# Substitutions in a nanobody against an Actinoplanes TIR domain-containing protein

The target is a TIR domain-containing protein from Actinoplanes.

Target sequence: MDVPILVSHAVPDGPWAQWIAVELRAAGYPVEVHCARSDFADRLTLALSGSDPVIVLLSAEHPGTPADWQRVSAAGGRLILLRVDASAPPLPGSHGLDGLGEDEVRELLHTLVVIRSG

Starting nanobody, numbered sequentially along the chain: EVQLVESGGGVVQPGRSLRLSCAASGFLIRLYNMHWVRQAPGKGLEWIGNINFLGSTKYNPSLKSLVTISRDDSTNTLYLQMNSLRAEDTAIYYCARFHGSRKYFDYWGKGTLVTVSS

Predicted structure:
Amino acid sequence: MDVPILVSHAVPDGPWAQWIAVELRAAGYPVEVHCARSDFADRLTLALSGSDPVIVLLSAEHPGTPADWQRVSAAGGRLILLRVDASAPPLPGSHGLDGLGEDEVRELLHTLVVIRSG
Amino acid sequence: EVQLVESGGGVVQPGRSLRLSCAASGFLIRLYNMHWVRQAPGKGLEWIGNINFLGSTKYNPSLKSLVTISRDDSTNTLYLQMNSLRAEDTAIYYCARFHGSRKYFDYWGKGTLVTVSS
């Protein structure tokens, strides 16, 4: 049984999370959508202990503190940080989605989630 | 061939409402971030707002309560609804397509003139 890719988002970013989940499911990945609450860092660090990607949607409304992000970033695993608005915290290694069209976001998701042959 | 054609401009009395259309051909507007921009006589370009491929809108804060951007994917048409028009809203109104990865507007319409006059 495959463990789902976790797509975690702040409350107002649900539309982004749903679109990403639909795209990944269409590509054959099981996906769990998670709306971040005050305990979100515990949930993310647990998911990051596995081998599947953990996708986090960053926006100005995300409840995370700098300490939360230090903890999550230090957890290891396959962390994918996507900024969905221009005011999102510019965490190291994050990718900006603001301004991109649908095909550009789809291509980026494929690059970040799918194991590339090399 | 990509084309954008604005329509719906004309002379309108202050306080009235007006809806502008932007008919797109050569591409699907649902796949791109589409923008409305205006230029008053003798002034620079003023950004009005945009709609992204998910259907989410953002607006110039000074215009936010007066304008609404929408689109109809079945007719490939972008709309700008303007309410409570003032003489200051006299301008040429353009629709434009944003190239997300290159960070600039790659196609513009020829514009439609709105004159707010009693």

All structures and binding outcomes described here are computed predictions, not measurements.

## The CDR2 and CDR3 contacts

Round 1 applies L54R/S101R to the starting design. In the binder, L54 of CDR2 rests against target W16 and W19, while S101 of CDR3 hydrogen-bonds to target E104 through its backbone and side chain. The variant ranks lower, and the starting design remains the incumbent. No reliable binding pose emerges. Placing a charge against two tryptophans may be costly, but the effects of the two arginines cannot be separated.

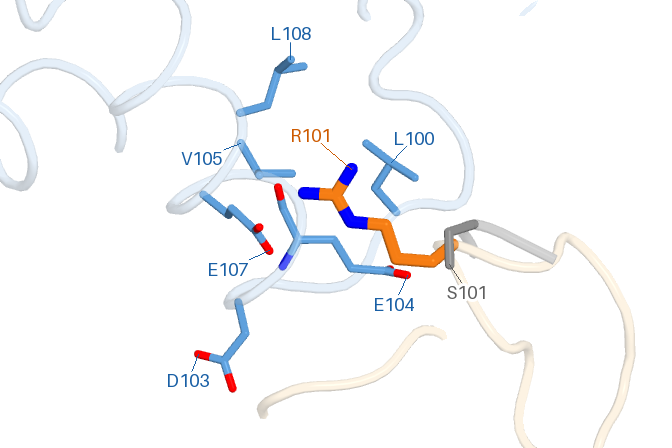
Binder S101R is overlaid on the earlier design's pose, with the old side chain in gray, the new one in orange and target residues, including D103, E104 and E107, in blue. In every panel, a dashed line is a polar contact in that particular model; the text follows the consensus of the predictions, so the two can differ.

Round 2 introduces S56I/S101T. Binder S56, in CDR2, has no consistent contact with the target, and S101 makes its hydrogen bonds to target E104. Predicted affinity rises, and both substitutions are carried forward. I56 now lies against target W16, while T101 keeps the hydrogen bonds and also packs against E104. Added nonpolar contact is a plausible explanation, although either substitution could account for the gain.

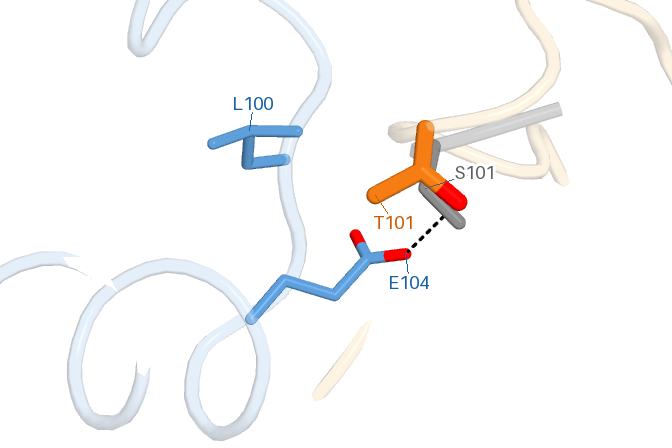
Binder S101T is shown with target L100 and E104.

In round 3, G100V places a side chain on a CDR3 glycine that only grazes target G99, L100 and E104. This design ranks far worse than the incumbent and is set aside. It cannot be placed on the target with confidence. Glycine may let the loop approach closely or adopt a backbone shape that a branched residue resists.

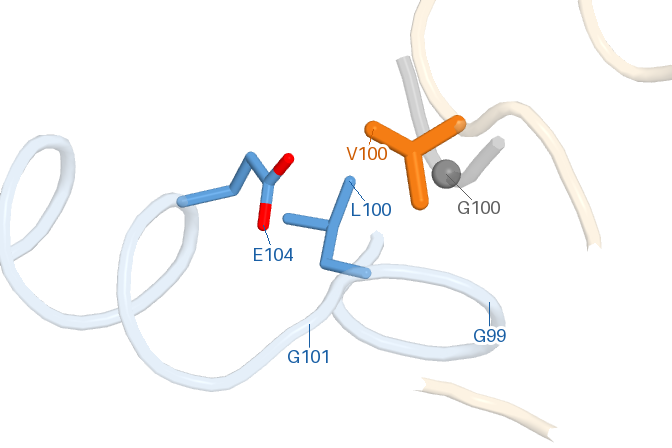
Binder G100V appears beside target G99, L100, G101 and E104.

Round 4 tests F98W, enlarging the CDR3 ring that lies on target G99. The ranking is essentially unchanged, and the incumbent keeps F98. Tryptophan covers the same glycine and gains no other partner. Because glycine leaves its backbone exposed, either flat ring can probably make a comparable contact.

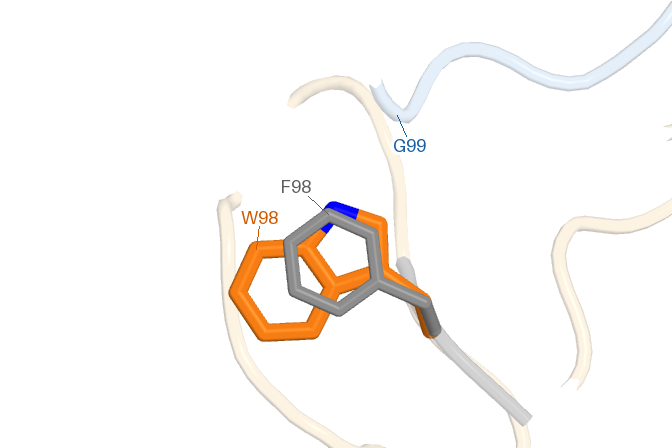
Binder F98W is shown with target G99.

Round 5 reverses a CDR2 charge with K58E. The binder lysine forms a salt bridge with target D98 and lies against target D85. Predicted affinity falls, so K58 stays. The glutamate still touches D85, but the salt bridge is gone and two negative charges now sit close together. Lost attraction and added repulsion at this acidic patch are the likely causes.

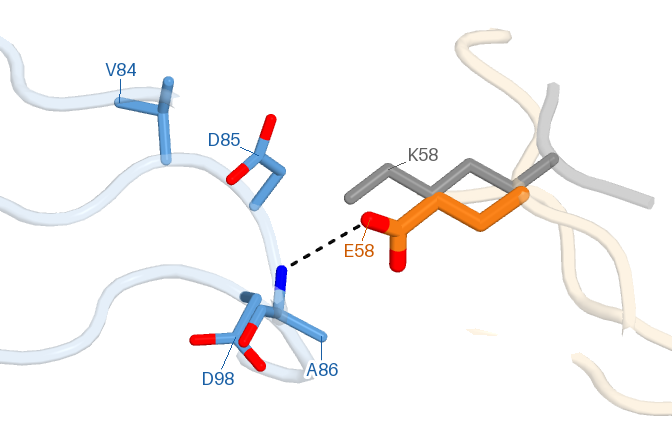
Binder K58E is drawn with target V84, D85, A86 and D98.

## The tryptophan patch and the loop around target G99

Round 6 makes the CDR2 substitution F53L. The binder phenylalanine contacts target W16 and W19 on one helix, together with G101, E102 and V105 around the start of another. The variant ranks far lower and is not retained. Its binding pose is uncertain, leaving no new contacts to interpret. Leucine is also hydrophobic, so the result suggests that spanning these target segments takes the size and flat shape of the ring.

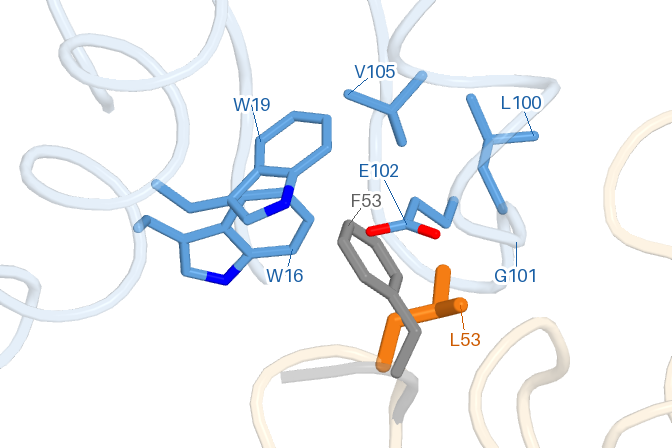
Binder F53L is superimposed on the earlier design's pose, among target W16, W19, G101, E102 and V105.

Round 7 returns to the binder glycine that skims target G99, L100 and E104, this time with G100Y. Predicted affinity falls sharply, and the incumbent stands. The prediction yields no dependable complex. A large aromatic residue thus shares the fate of the smaller valine, consistent with a need for close approach or for the backbone freedom of glycine.

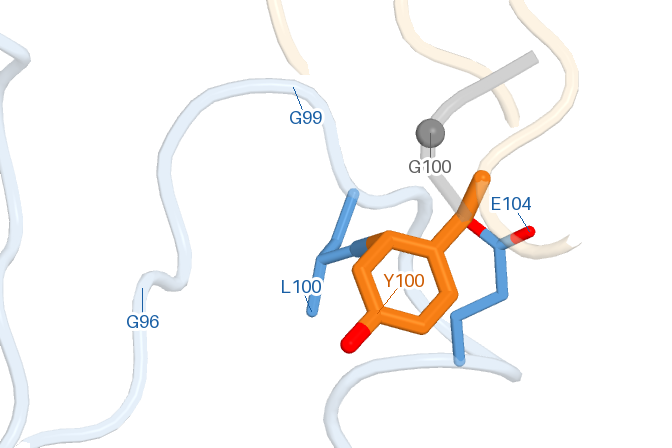
Binder G100Y is shown near target G96, G99, L100 and E104.

Round 8 combines F53G/L54N. Both original binder residues touch target W16 and W19, and F53 also reaches target G101, E102 and V105. The pair ranks far worse and is dropped. No trustworthy pose is obtained. Removing the ring and making its neighbor polar probably strips away much of the hydrophobic surface facing the tryptophans. Given round 6, the loss of F53 alone might be enough.

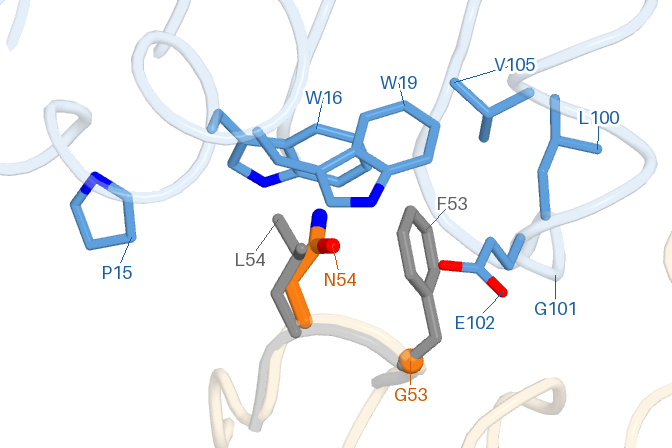
Binder F53G/L54N is laid over the earlier design's pose, with target residues including P15, W16, W19 and V105.

In round 9, F98Y adds a hydroxyl to the binder ring that covers target G99. The variant ranks level with the incumbent, which is kept. Tyrosine sits on the same glycine, and its hydroxyl finds no evident partner on the target. With phenylalanine, tryptophan and tyrosine faring alike, the contact appears indifferent to which of these rings supplies it.

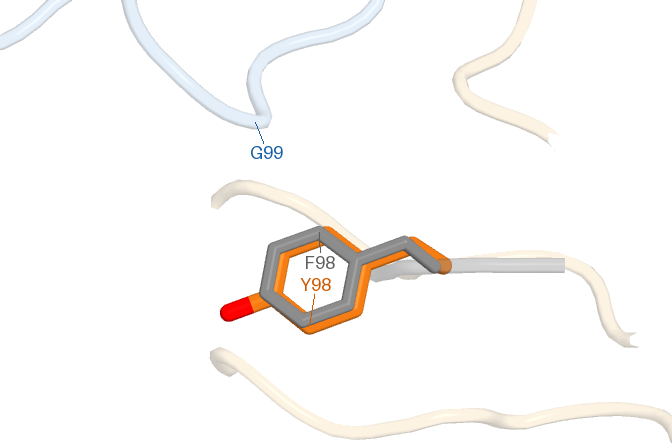
Binder F98Y appears next to target G99.

## Around target W16 and E102

Round 10 introduces N52I at a CDR2 position where asparagine makes only marginal contact with target W16. The design ranks far lower, and N52 is retained. This happens even though isoleucine packs against W16 and binder N33 gains a hydrogen bond to the backbone of target G99. The contacts do not explain the loss. One possibility is that asparagine supports the shape of CDR2.

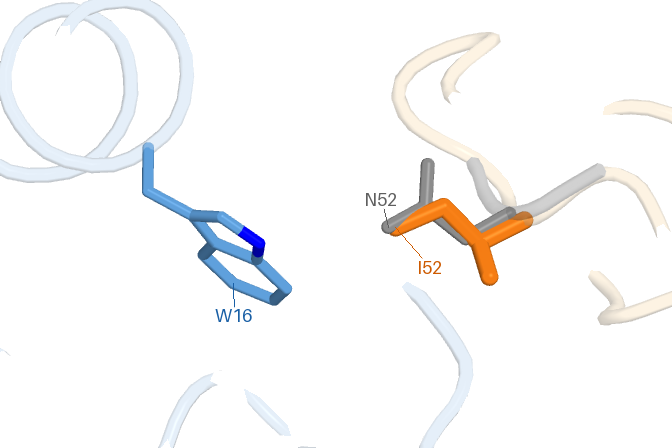
Binder N52I is shown with target W16.

Round 11 removes a CDR1 side chain with L31G. The binder leucine leans on target E102, and the backbones of the two residues share a hydrogen bond. The variant ranks better and becomes the incumbent, now carrying L31G/S56I/S101T. G31 preserves the backbone hydrogen bond and gives up the packing, so no new contact accounts for the improvement. Glycine may relieve crowding or let the backbones pair with less strain.

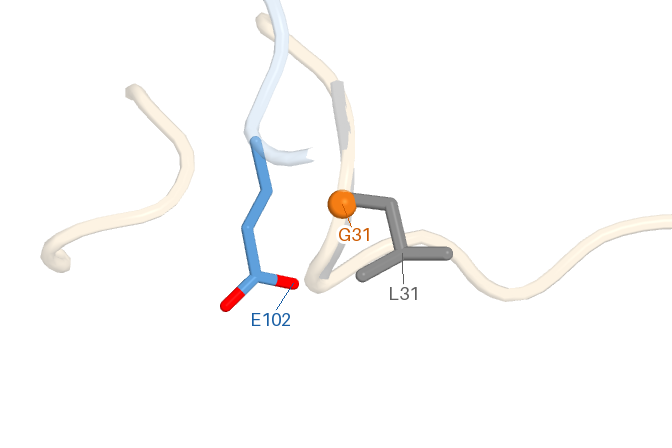
Binder L31G is drawn beside target E102.

Round 12 tests K58F/G100Q. Binder K58 pairs with the charge of target D98, and binder G100 lightly touches target G99, L100 and E104. Predicted affinity falls steeply, and neither substitution is kept. The variant has no well-defined placement on the target. Phenylalanine cannot form the salt bridge, and glutamine adds bulk where valine and tyrosine are poorly tolerated, so both may contribute.

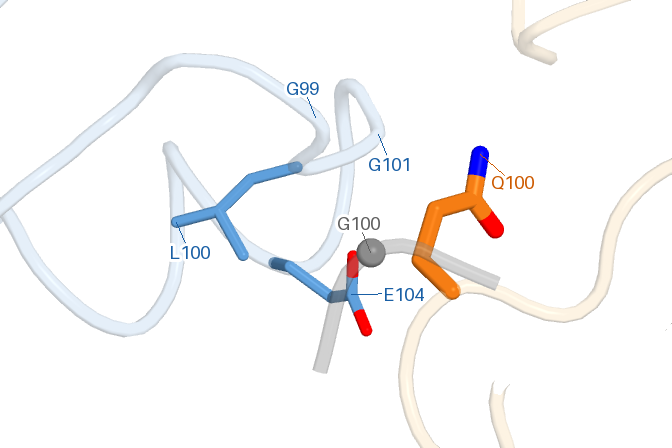
Binder G100Q is shown among target G99, L100, G101 and E104.

Round 13 alters CDR2 with N52D/I56T. In the incumbent, N52 brushes target W16, and I56 makes only slight contact with target P15 and W16. The result ranks far worse, leaving the incumbent in place. Neither new residue holds a consistent contact with the target. The loss seems large for such light contacts, and may reflect a charge that unsettles the loop, reduced nonpolar surface near W16, or both.

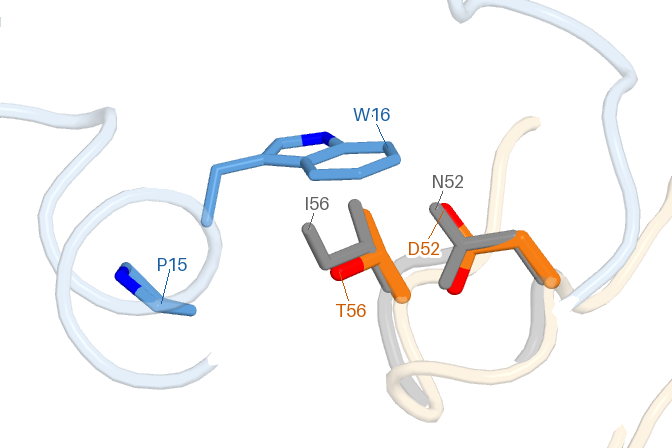
Binder N52D/I56T appears with target P15 and W16.

## Binder position 54 and the CDR3 loop

In round 14, L54P/G100L replaces the binder leucine that lies against target W16 and W19 and the glycine that borders target G99, L100 and E104. The variant ranks far below the incumbent and is discarded. Its pose is too uncertain to assign contacts. The earlier replacements of G100 make the new leucine a likely contributor, although proline could also distort CDR2.

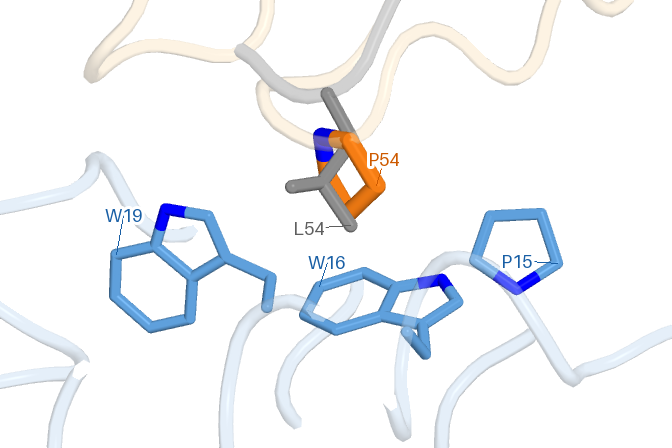
The L54P substitution of the binder pair is shown with target P15, W16 and W19.

Round 15 applies L54P alone, again replacing the contact that leucine makes with target W16 and W19. It ranks worse than the incumbent and is not adopted, though the loss is smaller than in round 14. P54 touches target P15 and W16 but no longer reaches W19. Elsewhere, binder F53 gains contact with target L100, and binder I56 with target P15. These additions apparently do not offset the lost W19 contact or the backbone constraint of proline. The comparison also points to G100L as an extra cost in the preceding round.

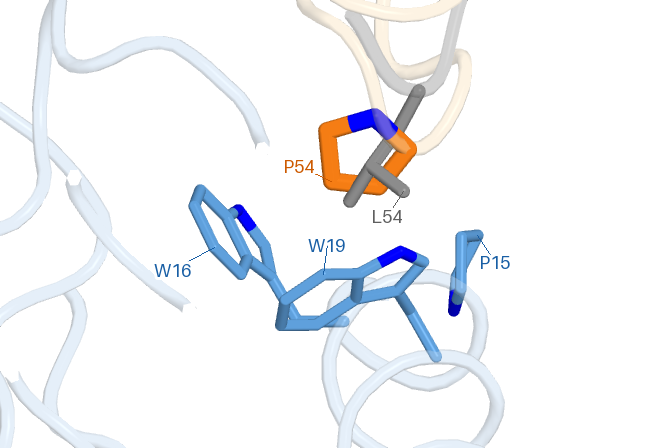
Binder L54P is drawn as a single substitution beside target P15, W16 and W19.

Round 16 combines L54I/Y104E. Binder L54 meets target W16 and W19, whereas binder Y104, in CDR3, has no persistent target contact. Predicted affinity stays about the same, and the incumbent is unchanged. I54 keeps both tryptophans and adds target P15, binder F53 picks up target L100, and the binder's new glutamate makes no steady contact. Unless the two effects cancel, isoleucine seems an adequate stand-in for leucine, and binder position 104 seems to matter little.

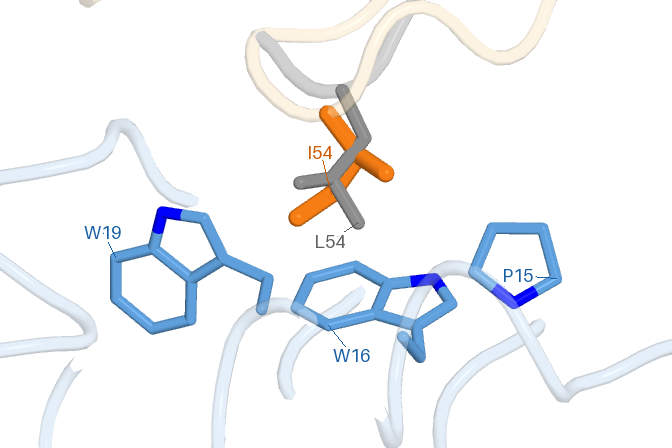
Binder L54I is shown alongside target P15, W16 and W19.

Round 17 makes the CDR3 substitutions F98N/G100Y. Binder F98 rests on target G99, and binder G100 just reaches target G99, L100 and E104. The design ranks far lower and is not carried forward. No convincing bound arrangement is predicted. Since G100Y causes a large loss by itself in round 7, this result cannot show whether position 98 needs a ring.

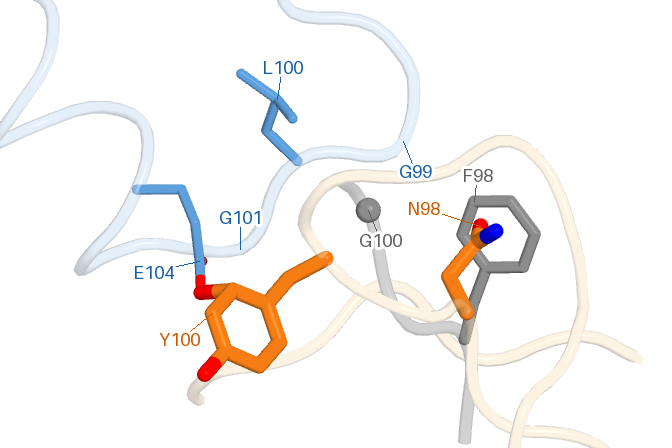
Binder F98N/G100Y appears with target G99, L100, G101 and E104.

Round 18 tests T101K, where the binder threonine hydrogen-bonds to target E104 through both backbone and side chain. The variant ranks about the same, so T101 stays. Lysine keeps the backbone bond, lies along E104 and forms a salt bridge with target E107, but the side-chain hydrogen bond to E104 is lost. The new charge pair may roughly repay that loss and the cost of ordering a long, flexible side chain.

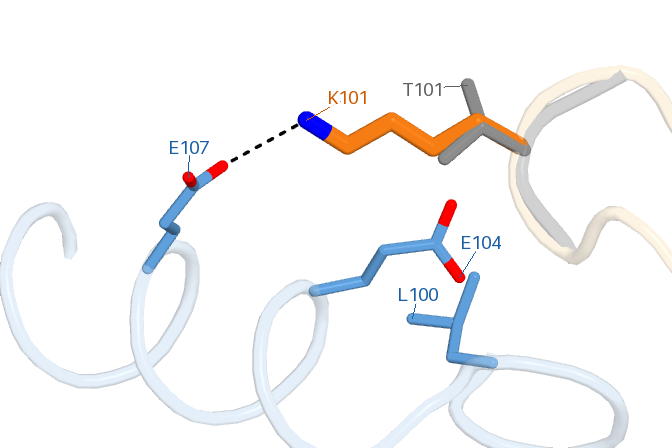
Binder T101K is shown with target L100, E104 and E107.

## The interface as a whole

The best design of the series is the incumbent from round 11, carrying L31G/S56I/S101T. It ranks far better than the starting design, and its interface is predicted with moderate confidence.

Final sequence: EVQLVESGGGVVQPGRSLRLSCAASGFLIRGYNMHWVRQAPGKGLEWIGNINFLGITKYNPSLKSLVTISRDDSTNTLYLQMNSLRAEDTAIYYCARFHGTRKYFDYWGKGTLVTVSS

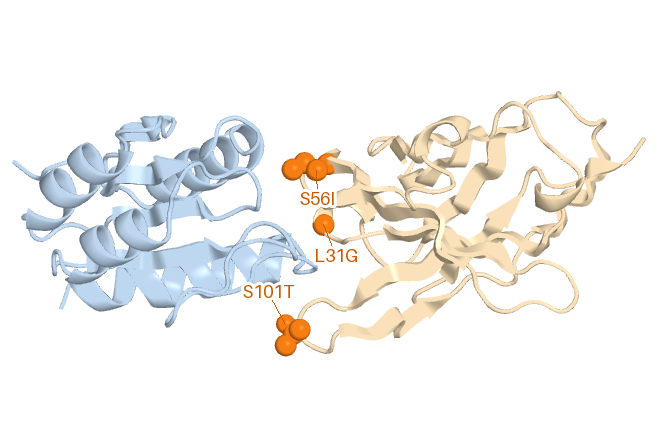
The whole final complex is shown with the target in pale blue, the binder in pale orange and the L31G/S56I/S101T substitutions as orange spheres.

The predictions favor a binder that covers target W16 and W19 with hydrophobic CDR2 side chains. Binder F53 is central, also reaching target G101, E102 and V105, and leucine does not replace it. Position 54 suits leucine, and apparently isoleucine, both of which touch the two tryptophans. A positive charge at binder position 58 complements target D85 and D98. Binder N52 is best left in place despite its slight contact.

Along target residues 99 to 104, the predictions favor close backbone contact. Binder G31 hydrogen-bonds to the backbone of target E102, and binder N33, never varied here, to that of target G99. Phenylalanine, tyrosine and tryptophan serve about equally at binder position 98, over that same glycine. Binder position 101 bonds to target E104 through its backbone and accepts threonine or lysine. The benefit of T101 over serine is seen only together with I56, whose contact is light in the final design.

The substitutions to avoid, according to these predictions, are those that remove the F53 ring, put proline at position 54, reverse the charge at position 58 or replace N52. The most consistent warning concerns binder G100: it makes little contact, yet every variant with a side chain there ranks far lower.